# Fitting a minibinder to LiaR

A site that mixes oily side chains with charged and polar groups poses a double problem: a binder must cover the oily surface while offering partners to any polar groups it shields from water. Here that site belongs to LiaR, a NarL family two-component response regulator from Bacillales, and the design is a 74-residue minibinder. However plausible they seem, all structures and binding effects here are computed, not measured.

Target sequence: MTLTKLENKLSKRETEIAALVAKGLTNKEIAFNLSISQRRVGEIVSNIKQKWSIESRVEIGIISYHLRLIDFSYFQLEKVD

Starting binder: SSEASIRLAFREFRKDFPGATLRLEGPVRVFSKKLEELRRRPPSEEVEEEIEELESRMARAFFEALIKVLAALQ

Folding the sequences together gives this model.
Amino acid sequence: MTLTKLENKLSKRETEIAALVAKGLTNKEIAFNLSISQRRVGEIVSNIKQKWSIESRVEIGIISYHLRLIDFSYFQLEKVD
Amino acid sequence: SSEASIRLAFREFRKDFPGATLRLEGPVRVFSKKLEELRRRPPSEEVEEEIEELESRMARAFFEALIKVLAALQ
């Protein structure tokens, strides 16, 4: 399965939620961040899984990272020595 | 199937960040085993909540490993 075919399946809201899942947020935390119900978040996560033909949130995270849906500039990354 | 899904996610992550996979191999094995045990239980809201929490912790571990690799590249 090629990841490039996956980009066109997600809505804007689904893309936002996929990025938050990739950062390890729970449905409760996502609901709080987006001011929507936890049930609605669960439905959207389920839709992402169906659209991408996957079974787990971990897969959402890896695919979201691979498709560059996560913005890392928010984290100030410094060299560790 | 859950184990297969985790292996797929790890394989895709490894393509981009081979150094980070070394930090995750032990945790992936523990995560996969715990998830398999949960999926053998009768379905319930409690089991589904435990699965979601476990998967969220693994997703965070992947994200944290990625940050460490990116920080090391500077």

At the start, the binder's first helix lies against target E59 and I62, while its third runs from target N27 and R57 to F72 and F75. Each design applies swaps to the incumbent, the best binder so far.

## Design 1

Q: Does F63M raise, lower or preserve binding?

A: F63M lowers predicted binding. Binder F63, on the third helix, rests against target K23, F72 and F75. With flexible methionine replacing the flat ring, the binder cannot be placed reliably.

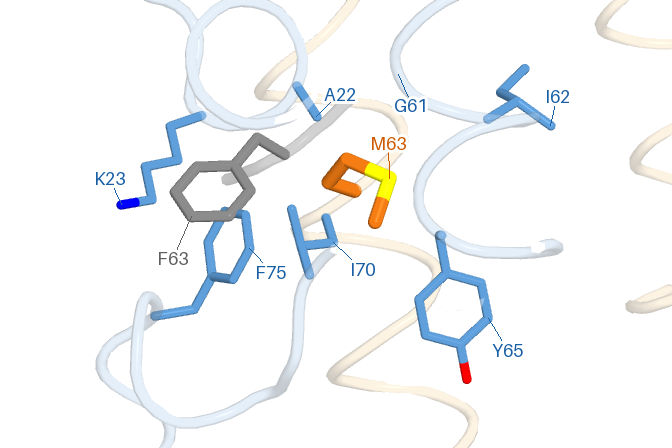
F63M near target K23, Y65 and F75, with the old side chain gray, the new one orange and target residues blue. Only one of the repeated predictions is pictured each time, with dashes for its possible hydrogen bonds; the text goes by what most predictions agree on, which may be fewer bonds.

## Design 2

Q: Is F63S+L70K helpful, harmful or neutral?

A: Harmful, by prediction. Both third-helix residues originally touch target F72, and no dependable complex emerges once they turn polar. Lost hydrophobic contact is a likely cause, though neither swap can be singled out.

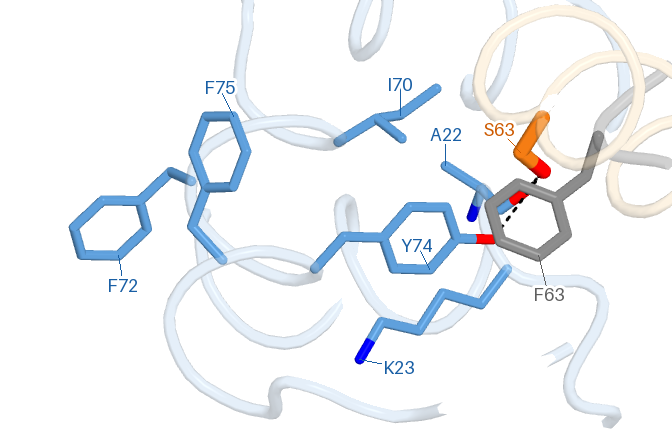
F63S near target K23, F72 and F75.

## Design 3

Q: Which binds more strongly, E25N or the incumbent?

A: E25N appears stronger in the model and becomes the incumbent. This binder loop position has no steady target contact before or after. Elsewhere, binder S5 loses its hydrogen bond to target E55, and binder F13 and F62 leave target I62 and V58, respectively. These contacts do not explain the gain.

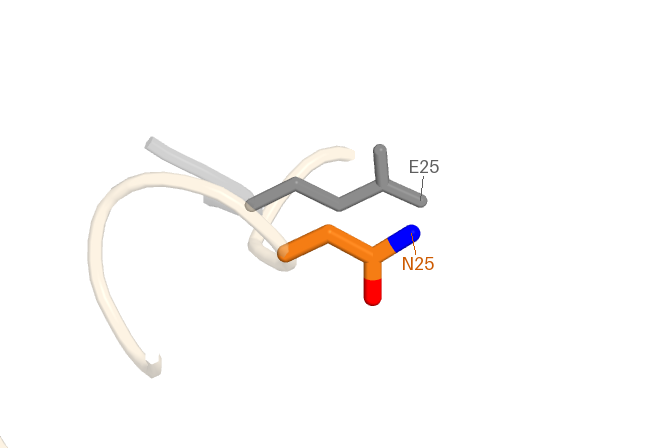
E25N, with no target residue close enough to draw.

## Design 4

Q: Could S56T+E64R boost affinity?

A: No, predicted binding falls sharply. On the third helix, binder S56 hydrogen-bonds to target R57, while binder E64 has no lasting target partner. Adding a methyl group at one and reversing charge at the other leaves the docking uncertain, with the blame unresolved by this pair.

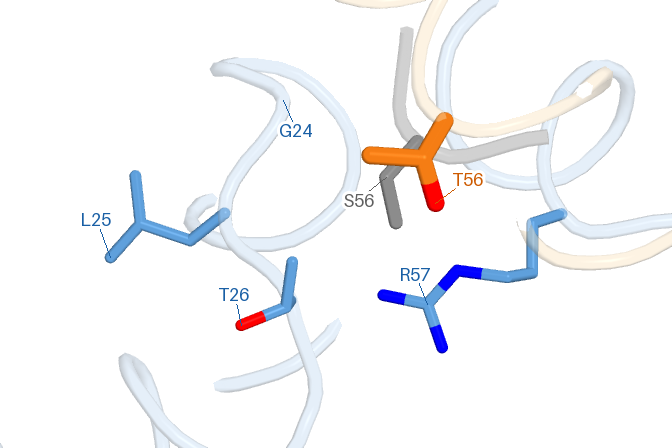
S56T near target G24, L25, T26 and R57.

## Design 5

Q: Does F63L damage binding?

A: It does; modelled binding suffers badly, and no convincing arrangement is found. Leucine keeps the binder position oily, so hydrophobicity alone seems insufficient beside target K23, F72 and F75.

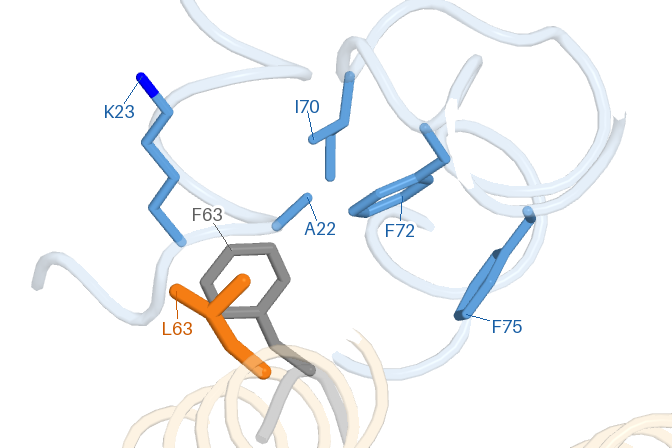
F63L near target K23, F72 and F75.

## Design 6

Q: Does S56T alone raise, lower or preserve binding?

A: It greatly lowers computed binding. Threonine retains a hydroxyl like the one binder S56 offers target R57, yet the complex becomes ill-defined. Its branched shape may fit poorly as this incumbent sits on the target.

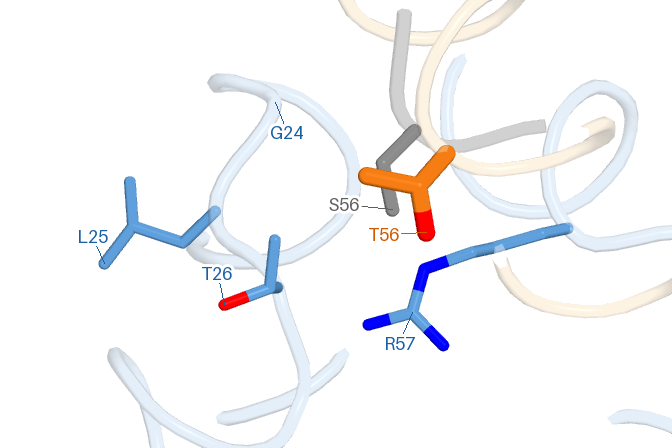
S56T beside target G24, L25, T26 and R57.

## Design 7

Q: Does F63T help, hurt or make no difference?

A: It is predicted to hurt severely. The binder has no trustworthy placement, perhaps because small, polar threonine cannot span the surface that phenylalanine covers on target K23, F72 and F75.

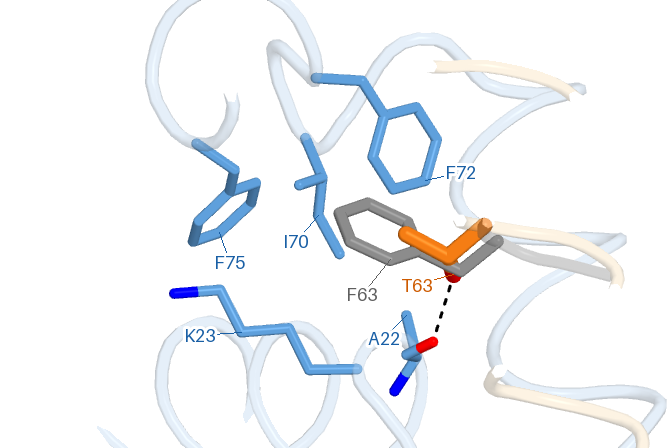
F63T near target A22, K23, F72 and F75.

## Design 8

Q: How does E52L rank against the incumbent?

A: The incumbent is predicted to bind far more strongly. Binder E52, on the third helix, hydrogen-bonds to the backbone of target N27 and forms a salt bridge with target R57. Leucine's side chain can do neither, which may explain why no clear binding mode remains.

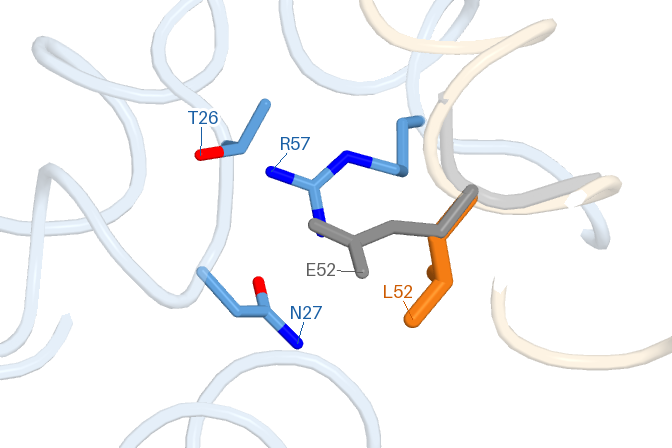
E52L near target T26, N27 and R57.

## Design 9

Q: Could S5H strengthen binding?

A: No, binding is expected to stay level. Binder S5, on the first helix, only grazes target E59, whereas histidine hydrogen-bonds to it and lies against both it and target M1. The added contacts bring no evident gain, so serine stays.

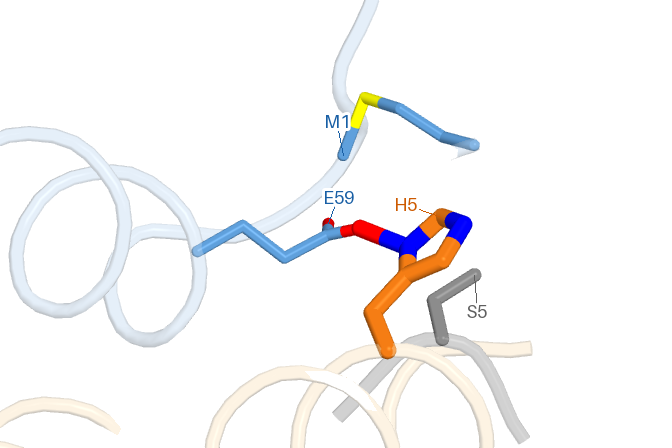
S5H near target M1 and E59.

## Design 10

Q: Does E12K impair binding?

A: It does; predicted binding suffers. Binder E12, on the first helix, touches target L3, but lysine finds no steady partner. Binder F13 and F62 regain target I62 and V58, while binder A9 and I67 lose target I62 and F72, respectively, so the cost may not be purely local.

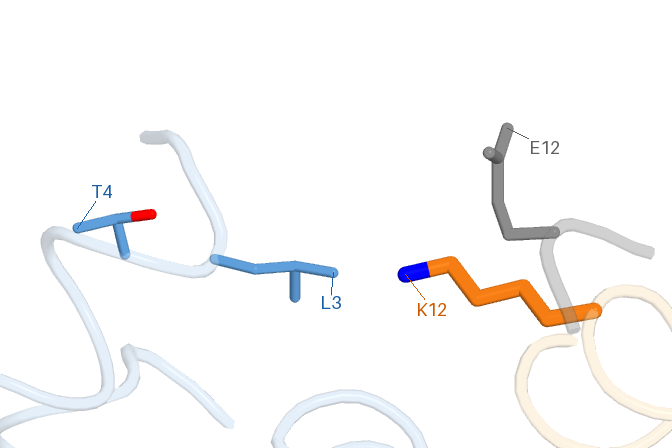
E12K near target L3 and T4.

## Design 11

Q: Does S56T+F63W raise, lower or preserve binding?

A: It lowers predicted binding steeply. The original binder residues engage target R57 and the patch around target F72; their replacements yield no credible complex. Tryptophan may be too bulky, but S56T alone already causes a large drop.

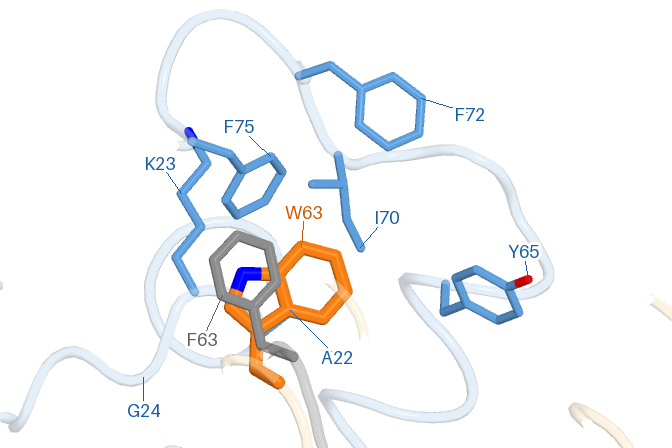
F63W near target K23, Y65, F72 and F75.

## Design 12

Q: Is S32Y+V47E helpful, harmful or neutral?

A: Very harmful, in the model. Neither binder S32, in a loop, nor binder V47, on the third helix, consistently touches the target, yet the variant's position becomes uncertain. Direct contacts offer no explanation.

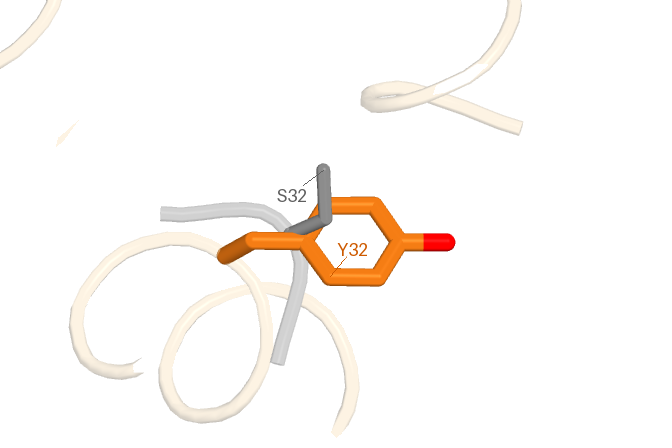
S32Y, with no target residue near enough to show.

## Design 13

Q: Which binds more strongly, F13Y+E55I or the incumbent?

A: The incumbent, by a wide predicted margin. Binder F13, on the first helix, meets target Y65. Binder E55, on the third, lies along target S56 and R57 and hydrogen-bonds to the latter's backbone. The variant lacks a reliable fit; isoleucine cannot make that bond, but tyrosine's added hydroxyl could also matter.

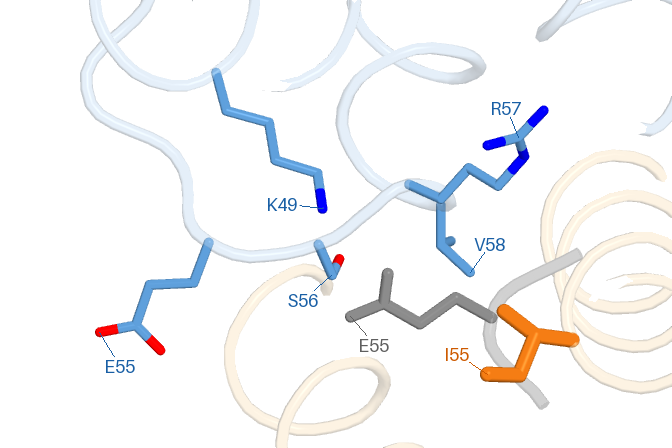
Binder E55I near target K49, S56 and R57.

## Design 14

Q: Could E55N in the binder boost affinity?

A: No, it is expected to reduce binding greatly, and the docking is unresolved. Asparagine is polar but shorter and uncharged, suggesting that glutamate's reach or charge matters beside target R57.

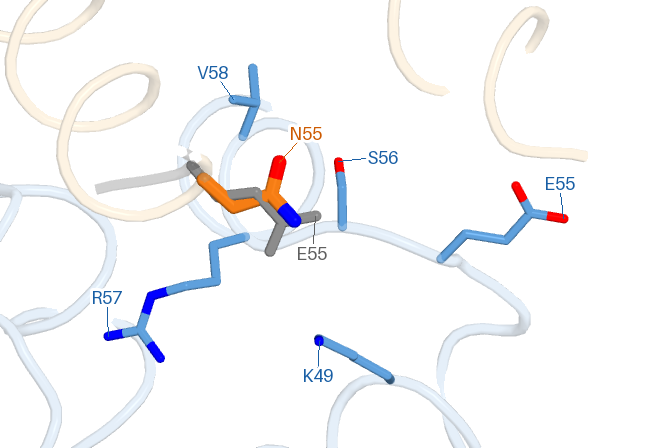
Binder E55N near target K49, S56 and R57.

## Design 15

Q: Does V69I damage binding?

A: It does; computed binding weakens. Neither valine nor the larger isoleucine makes steady target contact from this third-helix position, so the contacts leave the loss unexplained.

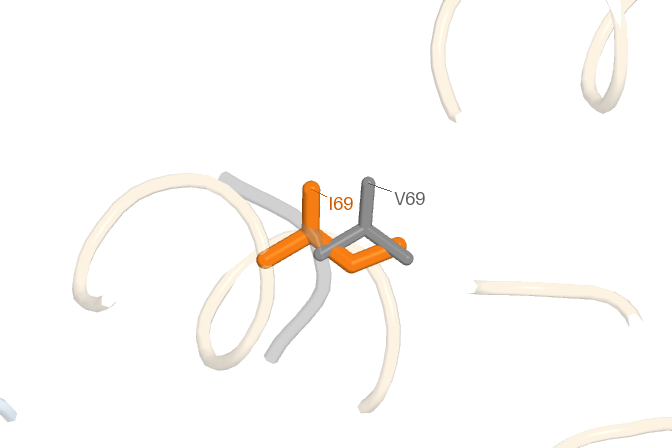
V69I, with no target residue within drawing range.

## Design 16

Q: Does P27G+S56T raise, lower or preserve binding?

A: It raises predicted binding greatly, and both swaps join E25N in the incumbent. Binder P27, in a loop, has no steady target contact, whereas G27 makes a backbone-to-backbone hydrogen bond with target M1. Binder T56 keeps the hydrogen bond to target R57 and also touches target T26.

The binder shifts on the target. Its S2 now hydrogen-bonds to target H66, and its E3 and S5 meet target L3 and Y65. Binder A9, F17 and E52 give up packing against target I62, Y65 and R57, respectively.

Only P27G separates this sequence from design 6, so glycine makes the difference when threonine is present. Its flexibility and backbone NH, which proline lacks, plausibly permit the new arrangement. Whether T56 adds anything is untested.

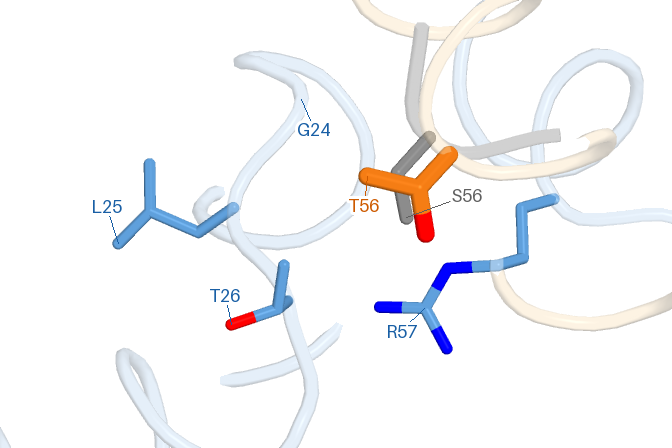
S56T alongside target G24, L25, T26 and R57.

## Design 17

Q: Does R60L help, hurt or make no difference?

A: It is neutral in the prediction, so arginine stays. Either side chain at this third-helix position rests on target G24, suggesting that the charge is dispensable. Binder E3 loses touch with target L3 at no apparent net cost.

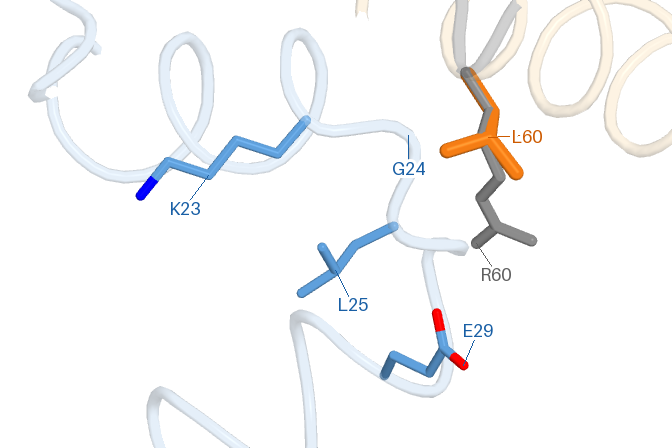
R60L near target K23, G24, L25 and E29.

## Design 18

Q: Which binds more strongly, E52Q or the incumbent?

A: Neither; they look equivalent in the model, and glutamate stays. Binder E52 hydrogen-bonds to target N27, while glutamine only brushes target N27 and R57. The shifted incumbent already lacks this position's earlier salt bridge, which may make its charge easier to spare.

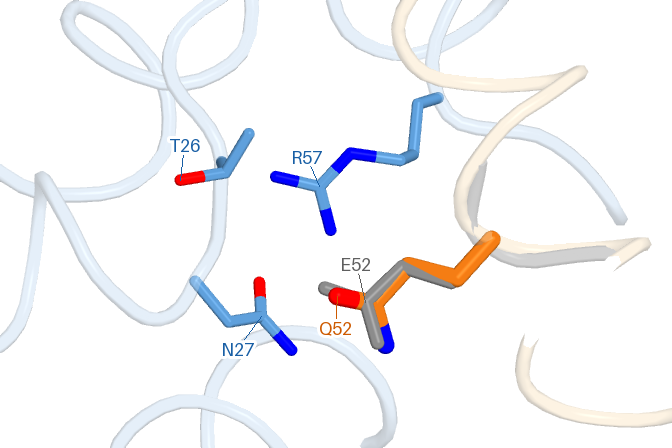
E52Q near target T26, N27 and R57.

## Design 19

Q: Could G27V boost affinity?

A: No, predicted binding drops heavily. Binder G27 bonds to the backbone of target M1, and with valine no secure placement emerges. Valine also has a backbone NH, so the loop probably depends on glycine's small size or freedom to bend.

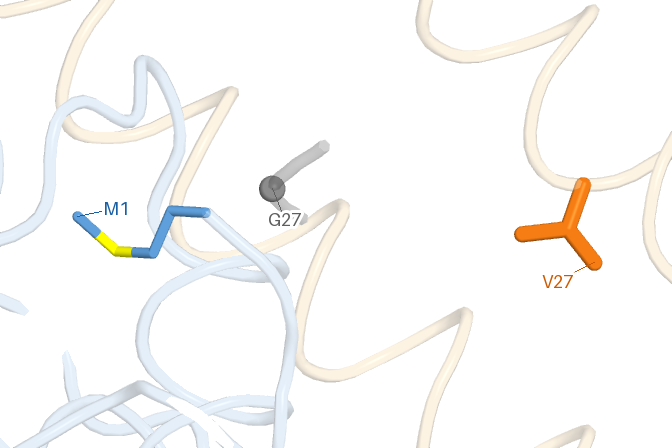
G27V, laid onto the earlier design's pose, near target M1.

## What LiaR wants from a binder

The best overall is design 16, which carries E25N+P27G+S56T. It is predicted to bind far better than the start, with a confidently modelled interface.

Final binder: SSEASIRLAFREFRKDFPGATLRLNGGVRVFSKKLEELRRRPPSEEVEEEIEELETRMARAFFEALIKVLAALQ

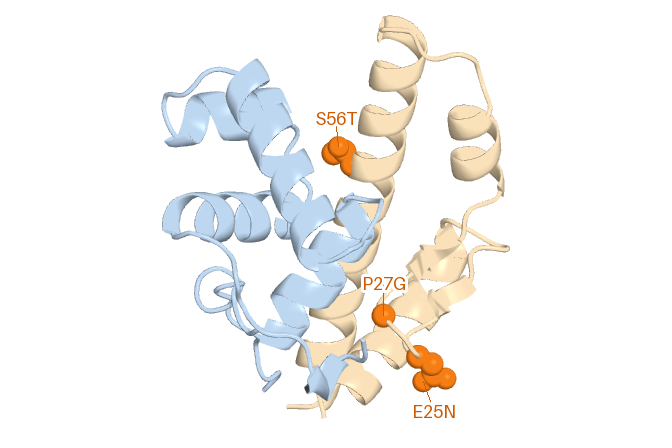
The whole final complex, with the target pale blue, the binder pale orange and side chains that differ from the start as orange spheres.

The predictions favor a third helix with an oily stretch, where binder F62, F63, L66, I67 and L70 cover target V58, I62, Y65, F72 and F75. Position 63 prefers phenylalanine over methionine, leucine or threonine. At the helix's polar stretch, they favor glutamate at binder position 55, which reaches the backbone of target R57 and forms a salt bridge with target K49. In the final arrangement, binder T56 offers target R57 a hydroxyl, position 52 accepts glutamate or glutamine, and position 60 accepts arginine or leucine.

In the binder's loop, the predictions favor glycine at 27 and, for unclear reasons, asparagine at 25. Nearby, binder V28 nestles against target L3, I62 and I63, and binder R29 pairs with acidic target E55 and E59, although no swap tests these binder positions. The first helix adds contacts with target Y65 and H66.

The modelled results argue against removing the ring at binder position 63, the acid at 55 or the glycine at 27, and against threonine at 56 while proline occupies 27. Leucine at 52 and lysine at 12 are also disfavored in the earlier arrangement. Even positions without steady target contact, such as binder V69, deserve care.